Researcher: The target is a JAB domain-containing protein from Candidatus Kaiserbacteria, possibly just one domain of it.

Target: MERIRPGESMPRFDFLNENDVVSFEIVPEALEHLPIISAEDKLSGKERFRILLGSASILDASHAHLKISGVLEMEQGDDYLYGLYTEGIEQVTYDPQKIRSYVQSIQRLPQYRSFNHLGEIHTHPKSLLAYPSQVDLEGFVSQYEHSTAEPHKPYIFGIAGIHKSGEVECNFYRIVRVGKGYGFKLLDGDER

Starting 64-residue minibinder: MTSEEVVDALKEAFRNGDREAMKRLVRENRSGLGALYSNDNDEPELKERLREVVQEILEDIRDE

Folding the sequences together gives this model.
Amino acid sequence: MERIRPGESMPRFDFLNENDVVSFEIVPEALEHLPIISAEDKLSGKERFRILLGSASILDASHAHLKISGVLEMEQGDDYLYGLYTEGIEQVTYDPQKIRSYVQSIQRLPQYRSFNHLGEIHTHPKSLLAYPSQVDLEGFVSQYEHSTAEPHKPYIFGIAGIHKSGEVECNFYRIVRVGKGYGFKLLDGDER
Amino acid sequence: MTSEEVVDALKEAFRNGDREAMKRLVRENRSGLGALYSNDNDEPELKERLREVVQEILEDIRDE
């Protein structure tokens, strides 16, 4: 398991190939920053948004592992760096290019220098399922296409929903190639 | 099964009214359901209905 080093050729792994295995883990510090769903969110339907940072390791030609090492909240309307996204009723709206630029600026900081942009997570406060809608997939595909659209680079997205028990459940997905378009595939650290 | 094969099997089960076959397909292929959400627009009205039924099935399985 190795990160790509400066000067090395990119390993050949197709993150869009649904037949390959992509496993993941979330480090404890990042787990603490996963979004919650407040009582106010449940009433209003407001969705929360976070950026996922970390690394990808190519274990072999058919298996990659993702390590989620950071979960960042960006303040709404932070014009100093970027006006990156708007959290709203049953919707998160953002500018993919501004998010990319923000991550690049964050990567200059020592604590984030070794992390890559892995993707995003948002909440579904009115849904009992941590599962993407059609609109969610279209947004995630748009972000993927505007950032890099390279099959050897992962892009994942998380959905946090409400379990019947009242607990928050987070599922993670990757974009995969389906015909001439895109779909998604569930990632599970325990399902391999 | 590939995700496209799962979707094809779900379409057939749906056309036959076979809710138990759909439930079995969903239970056995949870990670491969994302093709129902593909943006290729093949049979969009059928896929929309399938997504609704699959959502109900996922909720039922979750509650087991």
């Amino acid at each position: 398991m190795e990160r790509i080093r400066p000067g090395e050729s990119m390993p050949r792994f197709d993150f869009l190939n649904e037949n390959d295995v992509v496993s993941f883990e979330i480090v404890p510090e990042a787990l603490e920053h996963l979004p919650i769903i407040s009582a106010e969110d449940k009433l209003s339907g407001k969705e929360r948004f976070r950026i996922l940072l970390g690394s990808a390791s190519i274990l072999d030609a058919s298996h990659a592992h993702l390590k989620i090492s950071g979960v960042l909240e960006m303040e709404q309307g932070d014009d100093y760096l970027y006006g990156l996204y708007t959290e709203g009723i049953e919707q998160v709206t953002y500018d993919p290019q501004k998010i990319r630029s923000y991550v690049q600026s964050i990567q200059r900081l020592p604590q984030y220098r070794s992390f890559n942009h892995l993707g995003e997570i948002h909440t579904h406060p009115k849904s009992l399922l941590a599962y993407p809608s059609q609109v969610d997939l279209e947004g995630f595909v748009s972000q993927y296409e505007h950032s890099t659209a390279e099959p050897h680079k992962p892009y994942i997205f998380g959905i946090a929903g409400i379990h019947k028990s009242g607990e928050v459940e987070c599922n993670f997905y990757r974009i995969v190639r389906v015909g001439k378009g895109y779909g998604f595939k569930l990632l599970d650290g325990d399902e391999r | 099964m590939t995700s496209e094969e799962v979707v094809d099997a779900l379409k057939e089960a749906f056309r036959n009214g076979d809710r138990e076959a759909m439930k079995r397909l969903v239970r056995e292929n949870r990670s491969g359901l994302g093709a129902l959400y593909s943006n290729d627009n093949d049979e969009p009205e059928l896929k929309e209905r399938l997504r609704e039924v699959v959502q109900e099935i996922l909720e039922d399985i979750r509650d087991e």

Where is the site?

Modeller: It includes the target's stretch from L129 to V141, the strands and loops from H163 to D188, and E18. All structures and binding effects here are computed, not measured.

Researcher: The binder's L58, in helix 3, rests against the target's L129 and Y131. How does L58Y alter the interaction?

Modeller: The predicted interaction is diminished. No reliable pose emerges, perhaps because a rigid ring fits poorly where leucine sat.

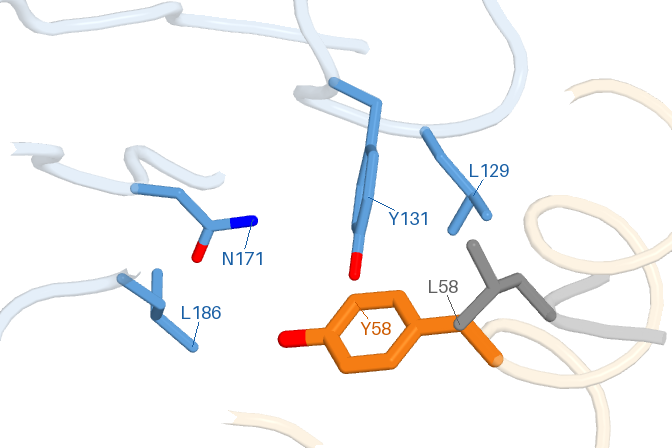
L58Y near target L129, Y131, N171 and L186, with the old side chain gray, the new one orange and target residues blue. Dashes in these pictures mark polar contacts in a single prediction; the discussion ignores those that don't recur across predictions.

Researcher: Loop residue L33 grazes the target's Y131, and D63 in helix 3 lies against its K164. What's the effect of L33K with D63N?

Modeller: Negative, by prediction, with the binder's placement uncertain. Both edits make the binder more positive, but neither can be singled out.

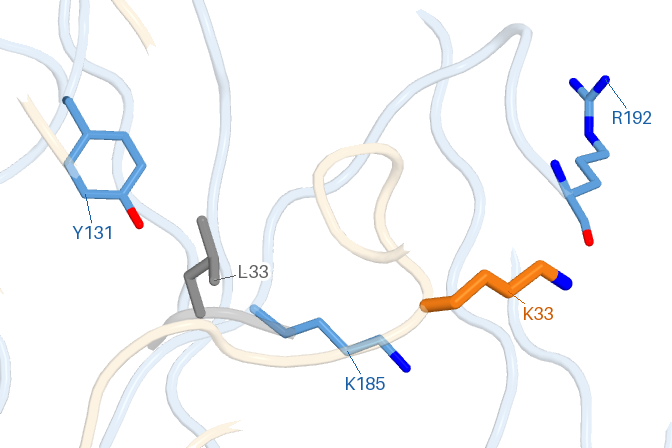
L33K, laid onto the parent's pose, near target Y131, K185 and R192.

Researcher: S3, in helix 1, hydrogen-bonds to the target's E18 through backbone and side chain. Would S3K hold the target more firmly?

Modeller: No, far less firmly in the prediction, and without a dependable pose. Lysine might seem to suit glutamate, but it probably cannot reproduce serine's short-range bonding.

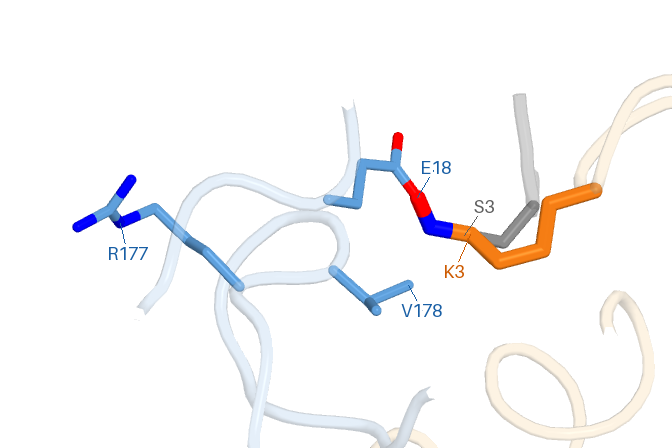
S3K near target E18, R177 and V178.

Researcher: The binder's loop residue Y37 contacts the target's Y131, S133, Q134, L137 and F184, with a backbone hydrogen bond to Q134. What does Y37R do?

Modeller: It weakens the predicted interaction and leaves the pose unresolved. A flexible, charged chain is probably a poor substitute for a ring on this partly hydrophobic patch.

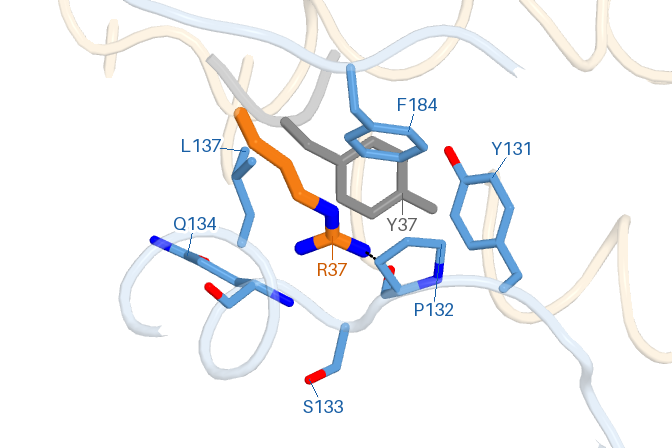
Y37R near target Y131, P132, Q134, L137 and F184.

Researcher: Back to L58, against the target's L129 and Y131. What's the effect of L58F?

Modeller: Negative, as modelled, again with no trustworthy pose. Both aromatics fare worse, suggesting that the ring's bulk or shape matters more than tyrosine's hydroxyl.

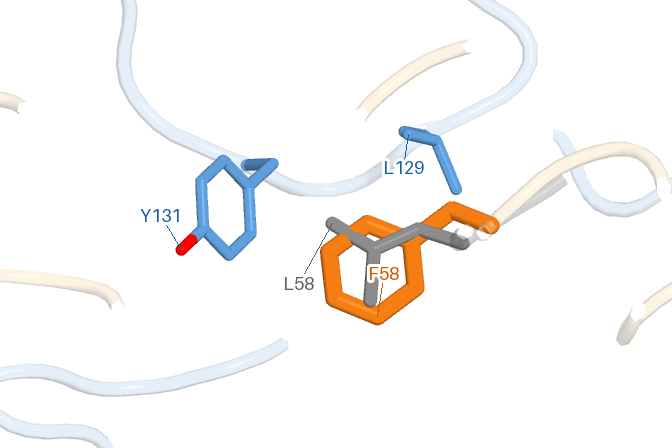
L58F, laid onto the parent's pose, near target L129 and Y131.

Researcher: E4, in helix 1, touches the target's V178, while loop residue G34 brushes its Y131, G183 and F184. Would E4A with G34A give a firmer hold?

Modeller: Yes, a far firmer predicted hold, and this becomes the parent sequence. A4 has no lasting contact, while A34 settles against the target's G183 and K185. The pose shifts: Y37 trades side-chain contact with S133 and F184 for P132 and a backbone hydrogen bond to F184. The binder's R30 reaches L186, and its A35 leaves V178. Alanine may steady the loop, or removing glutamate may help; the credit cannot be divided.

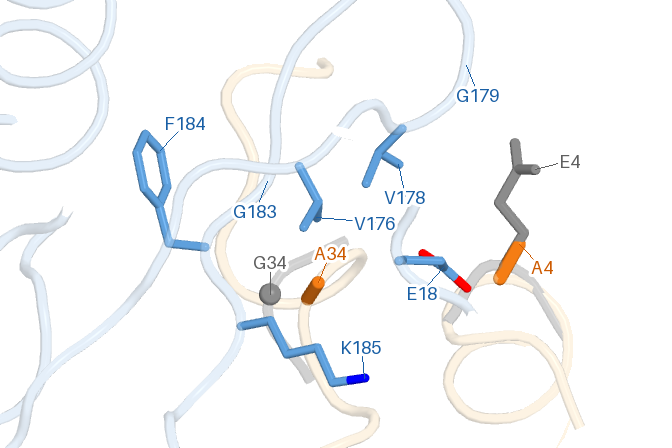
G34A and E4A near target E18, V178, G183, F184 and K185.

Researcher: E59, in helix 3, touches the target's L129 and hydrogen-bonds to Y131 and H163, but sits near the like-charged E169. How does E59Q alter things?

Modeller: The predicted interaction is essentially unaltered, so E59 stays. Glutamine contacts L129, H163 and K164 and bonds to K164's backbone. Relieved repulsion may offset the lost bonds.

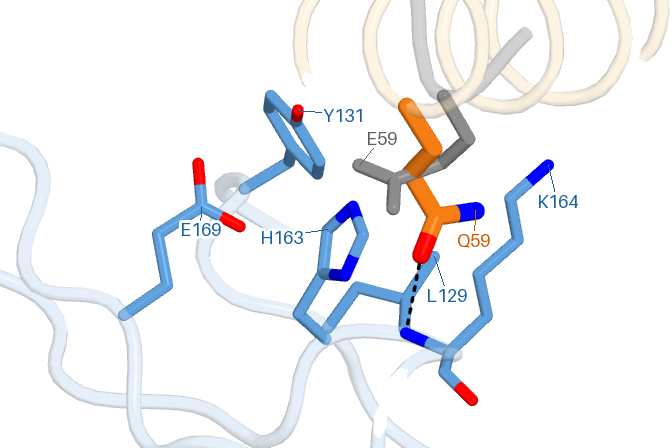
E59Q near target L129, Y131, H163, K164 and E169.

Researcher: Q55, on the same helix, leans on the target's Y131. What's the effect of Q55N?

Modeller: Positive, in the prediction, and it joins the parent sequence. N55 keeps that contact, and the binder's E59 now lies against Y131 too. The shorter amide may let the helix nestle closer.

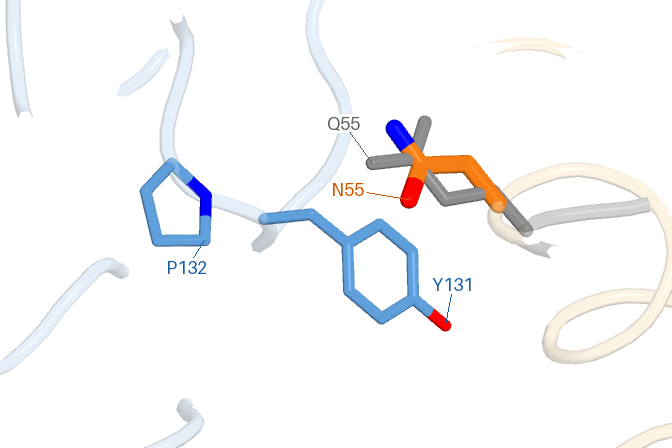
Q55N near target Y131 and P132.

Researcher: A34 sits against the target's G183 and K185, and E59 against its L129 and Y131, bonding to the latter. Would A34V with E59Q bind more firmly?

Modeller: No, the computed hold is far weaker. V34 adds contacts with V178 and F184, and Q59 touches L129, H163 and K164, but the binder's S3 loses its bonds to E18. Branched valine may lever the binder out of position, though this pair alone cannot establish that.

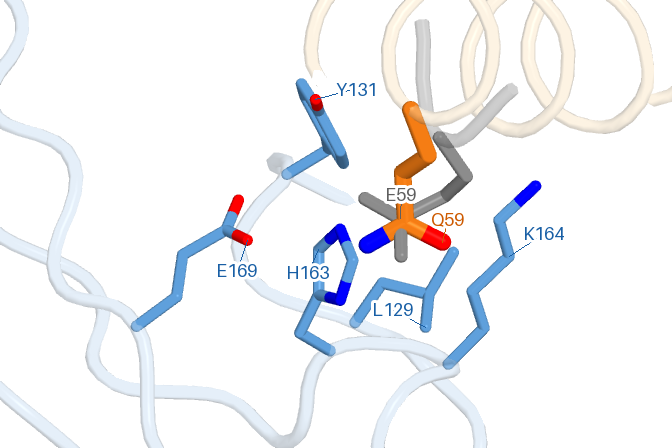
E59Q near target L129, Y131, H163, K164 and E169.

Researcher: And E59Q alone on this parent sequence, replacing that same glutamate beside the target's L129 and Y131?

Modeller: It leaves the predicted interaction about the same and is not kept. Q59 contacts L129 and hydrogen-bonds with H163 and K164. That points to valine, alone or in combination, as the cause of the previous loss.

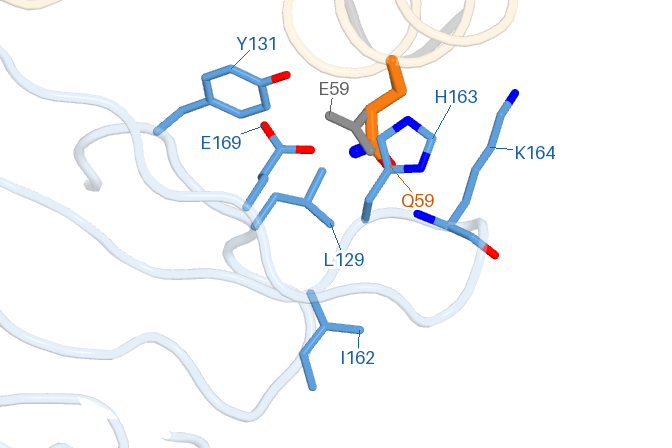
E59Q near target L129, Y131, I162, H163, K164 and E169.

Researcher: E28, in helix 2, only skims the target's R192. What's the effect of E28D?

Modeller: Neutral, as computed, so E28 remains. Aspartate makes no persistent contact, though the binder's D63 gains a salt bridge to K164. Position 28 seems peripheral.

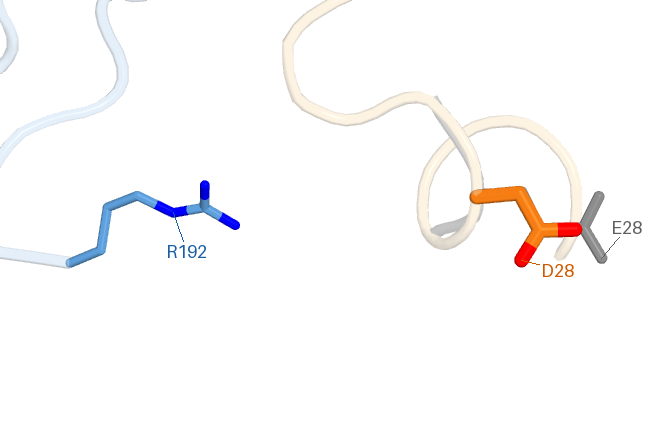
E28D near target R192.

Researcher: Loop residue N41 hydrogen-bonds to the target's Q134. Would N41P tighten the hold?

Modeller: Yes, the predicted hold is firmer, and the parent sequence takes the edit. Proline gives up that bond and merely grazes K180, but the binder's S38 now bonds to Y182's backbone, and E59 to H163. Proline may stiffen the loop in a shape that suits the target's strand.

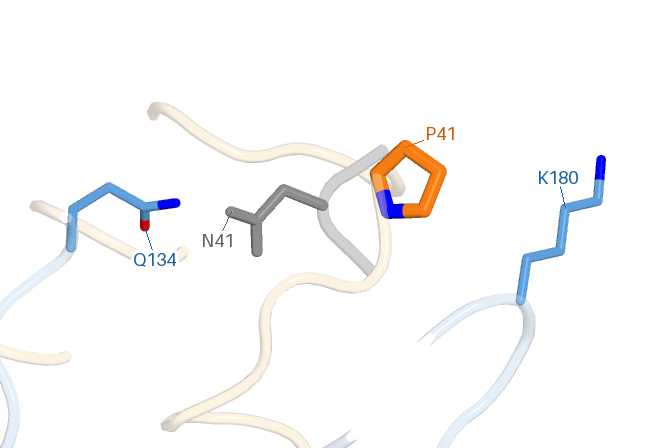
N41P near target Q134 and K180.

Researcher: S31, in the same loop, lightly touches the target's K185, L186 and D188. How does S31M change the interaction?

Modeller: The modelled strength hardly changes, so S31 stays. Methionine lies against L186 and D188, with a backbone bond to K185. However, A34 loses G183 and S38 loses its Y182 bond, perhaps cancelling the gain.

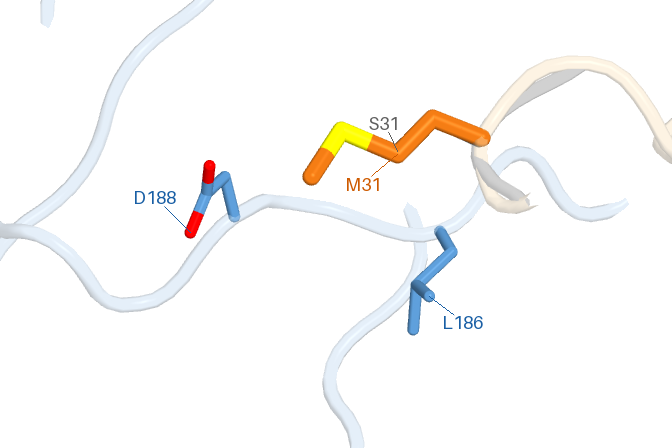
S31M near target L186 and D188.

Researcher: D63 now hydrogen-bonds to the target's H163 and forms a salt bridge with K164. What's the effect of D63S?

Modeller: Neutral, by prediction, and it is not adopted. Serine makes only glancing contact with either. Those bonds, at the binder's tip, may be too exposed to contribute much.

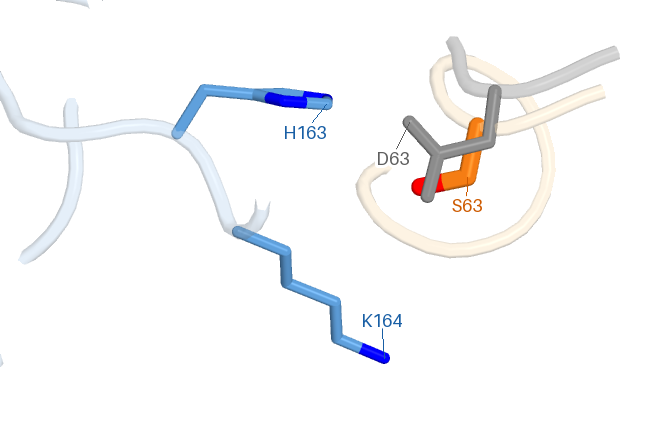
D63S near target H163 and K164.

Researcher: E59 now touches the target's L129 and bonds to Y131, H163 and K164's backbone, still near E169. Would E59K hold more firmly?

Modeller: No, less firmly, as predicted. Lysine just brushes L129. Despite new contacts elsewhere, the binder's N55 loses Y131, D60 its salt bridge to K164, and R62 its bond to H163. Since glutamine was tolerated, negative charge seems optional, whereas lysine cannot accept hydrogen bonds and may be repelled by K164.

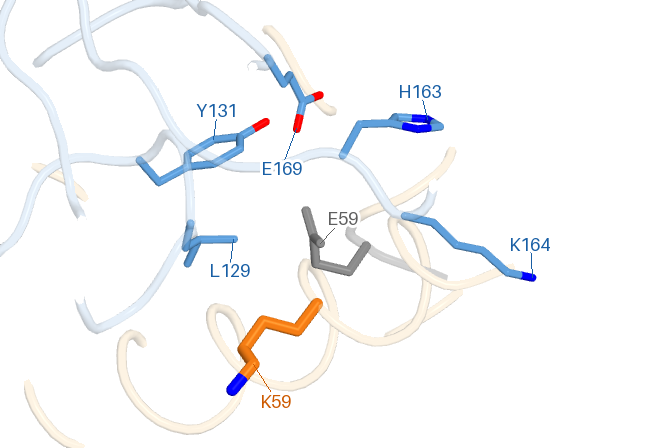
E59K near target L129, Y131, H163, K164 and E169.

Researcher: Loop residue R30 grazes the target's L186, while Y37 rests on P132 and pairs backbones with F184. What do R30V and Y37L do together?

Modeller: The predicted interaction is greatly diminished, with no credible pose. Losing the ring is a plausible cause, given Y37R, but R30V may contribute.

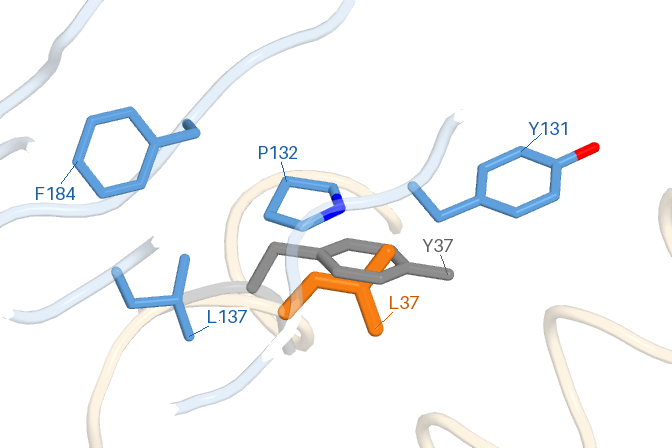
Y37L, laid onto the parent's pose, near target Y131, P132, L137 and F184.

Researcher: Which design is best overall?

Modeller: The one carrying E4A, G34A, Q55N and N41P. It is predicted to bind far better than the start, with a confidently modelled interface.

Its sequence is: MTSAEVVDALKEAFRNGDREAMKRLVRENRSGLAALYSNDPDEPELKERLREVVNEILEDIRDE

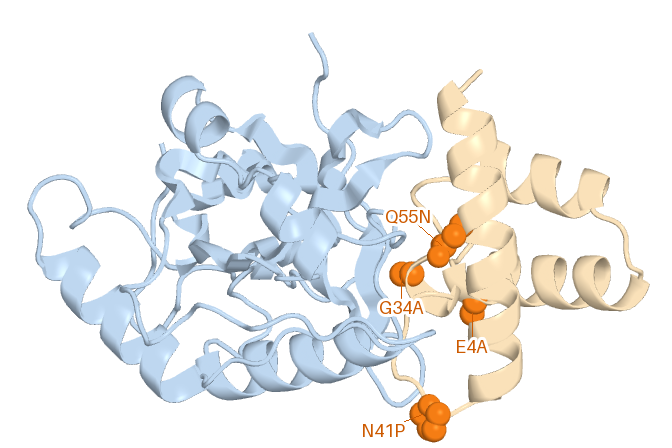
The final complex, with the target pale blue, the binder pale orange and the changed side chains as orange spheres.

Researcher: So what does this target want from a binder?

Modeller: The predictions favor a loop fitted along the target's V178 to K185, with backbone hydrogen bonds from binder positions 37 and 39. That loop fares best with small alanine at 34 (introduced alongside alanine at 4), tyrosine at 37 and proline at 41. Serine at 3 suits the target's E18.

On helix 3, they favor compact asparagine at 55 and leucine at 58 against the target's Y131, and a hydrogen-bond acceptor, glutamate or glutamine, at 59. The binder's D60, R62 and D63 add salt bridges to the target's K164, E167 and E169, though 63 tolerates serine, and 28 and 31 also accept the changes tried.

They disfavor aromatics at 58, lysine at 3 or 59, arginine at 37 and probably valine at 34. Extra contacts alone do not ensure better predicted binding, especially when they cost hydrogen bonds elsewhere.